Mutating a minibinder against lipoprotein LpqN

The target was the lipoprotein LpqN from Actinomyces, or possibly a single domain of it. Its site brought together a proline-rich N-terminal segment, a strand running into a tryptophan-bearing loop, and the side of a helix near the C-terminus, with several glutamates nearby.

Target sequence: MTPRPNPDLPQEFAGTAVTVSAPAGWVQVDPASIPGAPGAETAPGGAGYVDLICAEQPEVPRFAENCVITVAELPAGTSAEDWLRDSTTQLMNSIPGFQLIDISEWEPVGPGLLRSGVYIQDTVSVTALQWTWVSETSRRGLTATFSCPTRDCGTAVERFLAMIVTLEEI

Starting binder, 65 residues: MSSEEIREKYEDIKRDYEEMKEAGDDDPKRKRGMRHALVLLIYFAFKEGDEELVEKLKELRAEIA

Structure prediction before any mutation:
Amino acid sequence: MTPRPNPDLPQEFAGTAVTVSAPAGWVQVDPASIPGAPGAETAPGGAGYVDLICAEQPEVPRFAENCVITVAELPAGTSAEDWLRDSTTQLMNSIPGFQLIDISEWEPVGPGLLRSGVYIQDTVSVTALQWTWVSETSRRGLTATFSCPTRDCGTAVERFLAMIVTLEEI
Amino acid sequence: MSSEEIREKYEDIKRDYEEMKEAGDDDPKRKRGMRHALVLLIYFAFKEGDEELVEKLKELRAEIA
């Protein structure tokens, strides 16, 4: 068997620090165009930023599946373990009504976690899957948050897993 | 995915990479596909609790990088 780029993810999007592959029909969104603050989204552990946002474009009004990738420098003297623990606390505090469902280990490319949970946005239950880890080469905290309507999560989770394995630092 | 299935895919990727090296083929697209497949296999091997296989997969991924 010879691995090939995933044909279900034909597009590649790039921020300043990462690349990720995405399905056809998804688009990259300018983080500076996010309502409320031009590029001011705070990453766990302090000095971070949103590097890349991409999302589907539904033909009818509904919650669009999306991926938000943030990059943060670890504060001096902070271990990966402490940074990851602090980032969990920040997730719990950043989304009103967020209900954490699961945390498991995710360590293929550095110490990390996969966190999942749900919250209500307007009248829609949203499921979030968040991969976060500390890069062994750059010592940056990387976080990719994927969101979908909860009713869709059975199929969306497979898509999000397929996407996260393509995420690479530039 | 079972440890046996993961090991079979590991051997396939390893063989393909060794053939690339012998042929002087350094195609970054093929190498990237191999790295992405290995990330997924590492995740499945971790879920199986097969620590030896996790180590082998990580070693191969680092070699291809």

All structures and binding outcomes described here were predicted by computation, and none came from an assay.

The binder met the site mainly through its second helix. Binder V39, L40, I42 and Y43 covered a nonpolar patch formed by target W106, P108, L161 and V165. Binder R32, R35 and H36 gathered around target E168, while binder I13, M34 and A37 lay against target P3. Each round mutated the working design, meaning the best one so far. Below, residues belong to the binder unless marked as the target's.

Round 1 made R32K and G33N: a far better predicted binder. In the second helix, lysine kept the arginine's contact with target E168 and added a salt bridge to target E12. Glycine had only grazed target P3, whereas asparagine rested against target P3, R4 and P5. The charge pairing, the fuller packing or both may have helped, and the two mutations were carried forward.

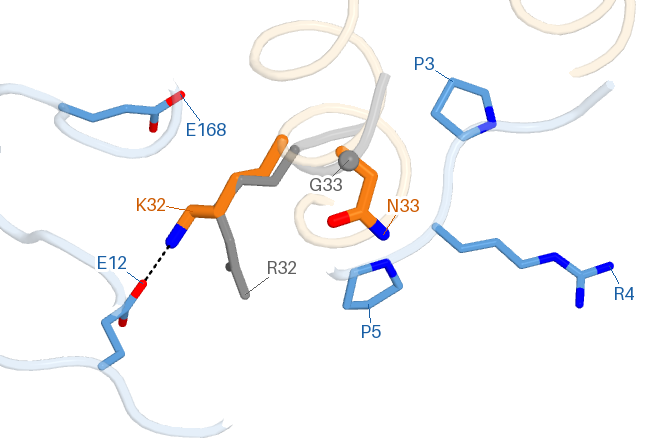
R32K and G33N beside target P3, R4, P5, E12 and E168, with old side chains gray, new ones orange and target residues blue. Each close-up shows one of several predicted models, with close polar atoms joined by dashes; the text counts only contacts that most of the models share.

What K32Q and R61Y did in round 2 was reduce predicted binding sharply. K32 had paired with target E12, and R61, in the third helix, had touched target V109. The variant could not be placed reliably, so its contacts were unknown, but neutral glutamine could not have kept the salt bridge.

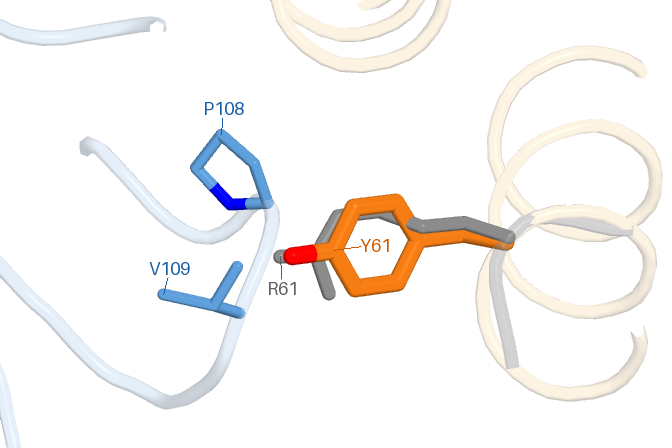
R61Y with target P108 and V109.

In round 3, Y43L and R61L appeared to compromise modelled binding severely. Y43 had lain against target W106 and L161, and R61 against target V109. No dependable complex emerged. Leucine, though nonpolar, may have lacked the reach and flat face that suit a tyrosine beside a tryptophan.

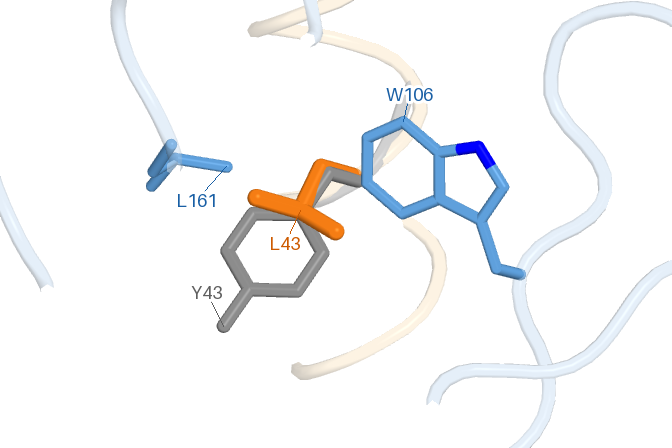
Y43L with target W106 and L161.

Introducing N33K and H36F in round 4 brought a steep decline in predicted binding. H36 had packed against target V165, T166 and E168, hydrogen bonding to that glutamate and to the threonine's backbone. Phenylalanine's side chain cannot make such bonds, and lysine put a long, charged chain where N33 had met target R4. Either could explain why the binder found no clear position.

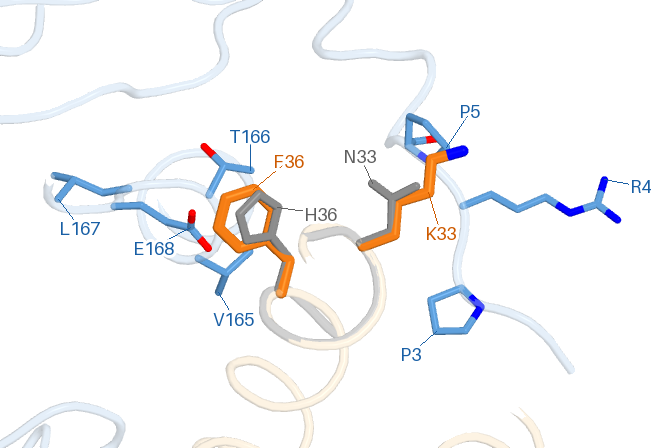
N33K and H36F with target P3, R4, P5, V165, T166 and E168.

Round 5 combined R35E and V39A: a much worse predicted binder, with no trustworthy placement. R35 had formed a salt bridge with target E168, which a glutamate would probably repel. V39 had sat among target W106, P108 and V165, where alanine would fill less space.

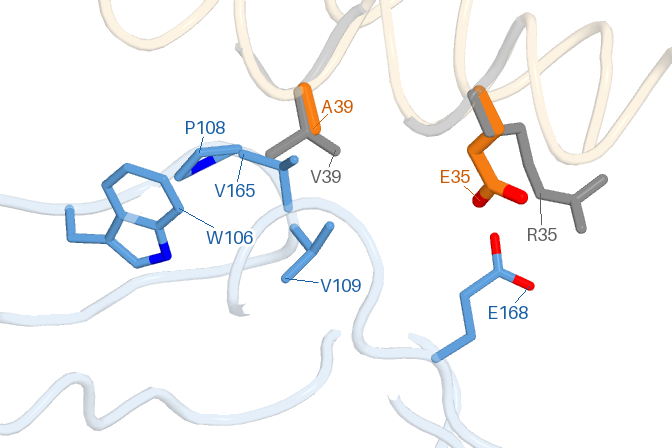
R35E and V39A with target W106, P108, V165 and E168.

The effect of D12F and V39D in round 6 was to lower computed binding greatly. D12, in the first helix, had hardly reached target M1, whereas V39 had been central to the nonpolar patch. The cost of burying a carboxylate there was a plausible cause, although no reliable structure was available to show it.

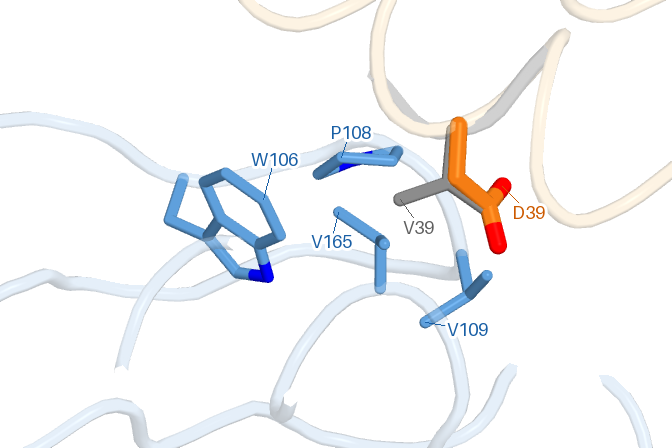
V39D with target W106, P108, V109 and V165.

In round 7, H36V and R61W appeared to weaken predicted binding badly, leaving the complex undefined. Valine gave up the histidine's hydrogen bonds to target T166 and E168, and tryptophan put a bulky, neutral ring where R61 had met target V109. Their separate effects could not be told apart.

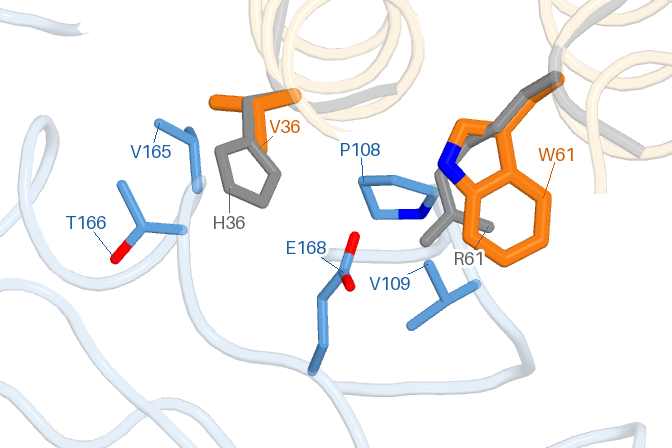
H36V and R61W with target P108, V109, V165, T166 and E168.

With N33Q and H36N, round 8 produced a decline in modelled binding. Q33 still lay along target P3, R4 and P5, but N36 kept only the packing against target T166 and lost the histidine's hydrogen bonds. Elsewhere, K32 switched its salt bridge from target E12 to target E168 and bonded to the backbone of target T166, R61 also paired with target E168, and Y43 left target L161. The new polar contacts apparently did not make up for those lost.

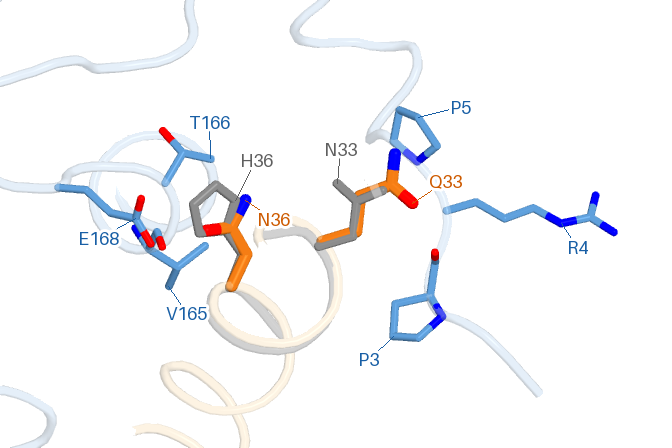
N33Q and H36N with target P3, R4, P5, V165, T166 and E168.

Round 9 paired N33Q with R35E: a far poorer binder by prediction, and one without a settled orientation. Glutamine had preserved the contacts of position 33 in the previous round, so suspicion fell more on reversing the charge that faced target E168, though that mutation was not tested alone.

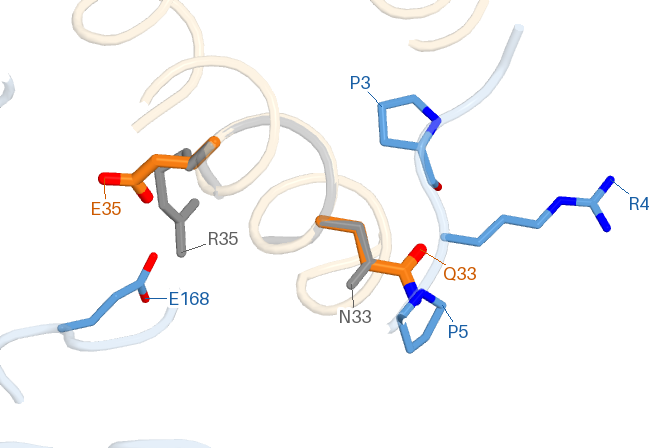
N33Q and R35E with target P3, R4, P5 and E168.

What H36V and I42Y did in round 10 was improve predicted binding greatly. I42 had touched only target P108, while tyrosine spread across target W106, E107 and P108 and hydrogen bonded to the backbone of target E107. V36 stayed against target V165 and T166 without the histidine's hydrogen bonds. In the third helix, K58 lost its own bond to the backbone of target E107, and R61 drew away from target V109. Since H36V had also been part of the loss in round 7, the tyrosine's fit along the loop seemed the likelier source of the gain, but valine may have contributed. Both mutations entered the working design.

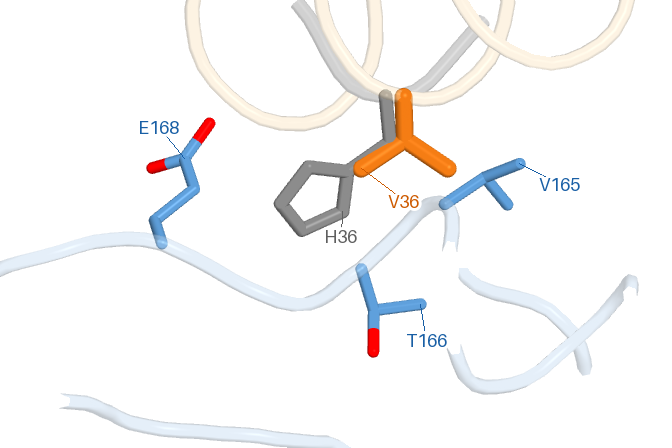
H36V with target V165, T166 and E168.

In round 11, N33L and R61F appeared to damage computed binding heavily, and no convincing arrangement was found. Leucine may have suited the stretch from target P3 to P5 less well than the polar asparagine. R61 by then only skimmed target P108, V109 and E168, so its contacts explained little.

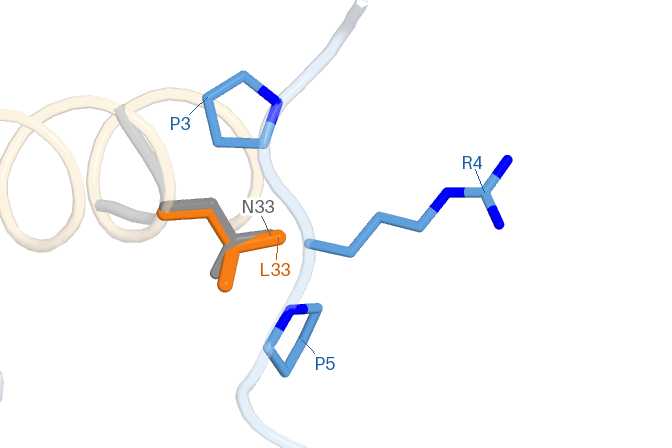
N33L with target P3, R4 and P5.

Introducing R30K and Y42I in round 12 gave a large drop in predicted binding. R30, in the second helix, had leaned on target T2, but lysine made no lasting contact. Isoleucine again reached only target P108, and K58 regained its bond to the backbone of target E107. The result supported a role for the tyrosine, although the lost contact at position 30 could have shared the blame.

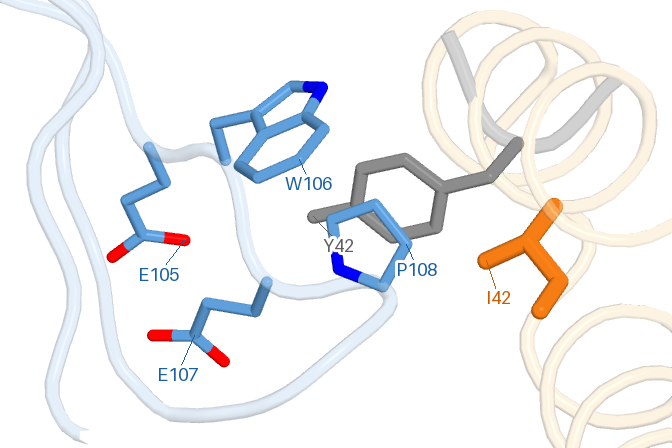
Y42I with target E105, W106, E107 and P108.

Round 13 made K32Q and V36M: a much weaker modelled binder that could not be positioned with confidence. Glutamine removed the charge paired with target E12, and methionine may have been too long for the place valine had occupied against target V165 and T166.

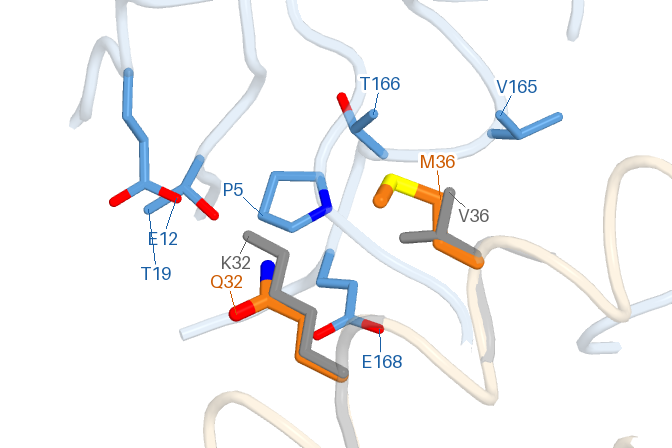
K32Q and V36M with target E12, V165, T166 and E168.

What K32Y and V36I did in round 14 was cut predicted binding severely, leaving the geometry uncertain. Tyrosine could not replace the lysine's salt bridge to target E12. Isoleucine added just one carbon beside target V165 and T166, but crowding there could not be excluded.

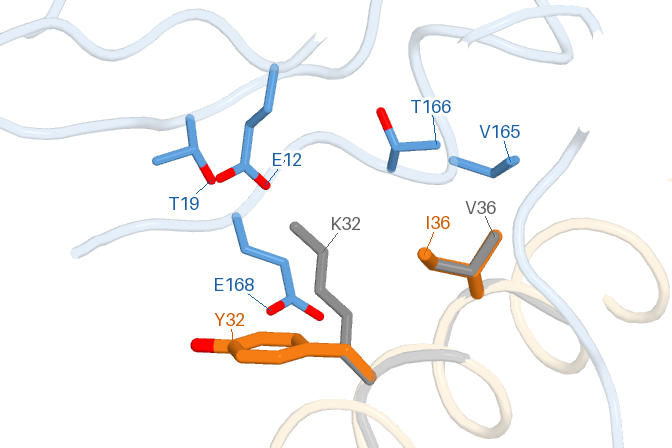
K32Y and V36I with target E12, T19, V165, T166 and E168.

In round 15, N33K and V36D appeared to impair modelled binding greatly, and no reliable complex formed. Judging from the earlier contacts, lysine would have approached the positive target R4, while aspartate would have faced the nonpolar target V165 near the negative target E168. Both charges were plausibly ill suited to their surroundings.

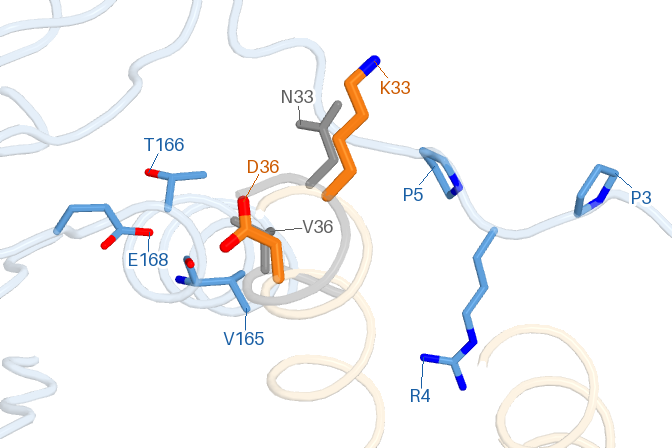
N33K and V36D with target P3, R4, P5, V165, T166 and E168.

With D16E and R61W, round 16 brought a steep fall in computed binding and no firm placement. D16, in the first helix, had packed against target T2 and hydrogen bonded to it, a geometry the longer glutamate might have disturbed. The faint contacts of R61 offered no clear explanation.

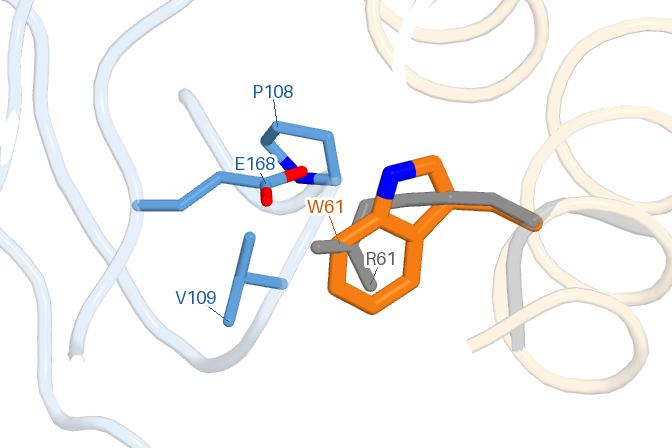
R61W with target P108, V109 and E168.

Round 17 combined K32Q and L40A: a far worse predicted binder, whose position on the target was unresolved. The charge facing target E12 was again removed, and alanine was probably too short to reproduce the leucine's packing against target L161 and V165.

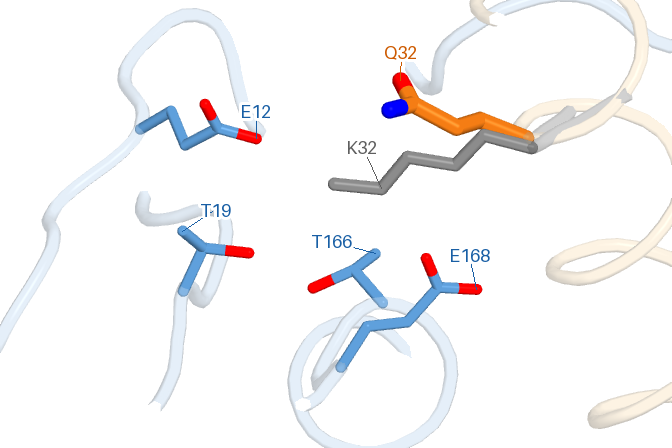
K32Q with target E12, T19, T166 and E168.

The best design overall was that of round 10, carrying R32K, G33N, H36V and I42Y. It was predicted to bind far better than the starting binder, and its interface was modelled with confidence.

Final sequence: MSSEEIREKYEDIKRDYEEMKEAGDDDPKRKKNMRVALVLLYYFAFKEGDEELVEKLKELRAEIA

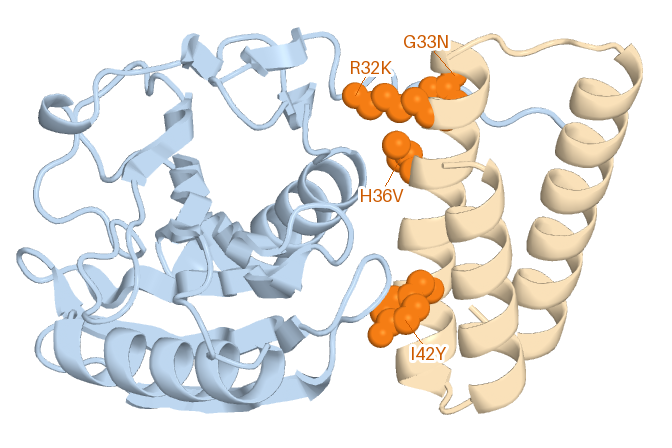
The whole final complex, with the target pale blue, the binder pale orange and the side chains that differ from the start as orange spheres.

Against this target, the predictions favored a helix with nonpolar V36, V39 and L40 and aromatic Y43 covering the surface around target W106, L161 and V165. They favored tyrosine at 42, able both to lie along the target loop from W106 to P108 and to bond to its backbone. Positive K32 and R35 answered target E12 and E168, with K58 pairing with target E107. The small, polar N33 lay along the target's N-terminal segment, helped by I13, M34 and A37 at target P3 and by D16 and R30 at target T2.

The predictions disfavored variants that neutralized position 32, reversed the charge at 35, placed a charge at 33, 36 or 39, shrank 39 or 40, or removed the ring at 42 or 43. Every variant replacing R61 with a leucine or an aromatic residue also fared poorly, despite that arginine's slight contact. Because the mutations always came in pairs, each of these single-position preferences remained an inference.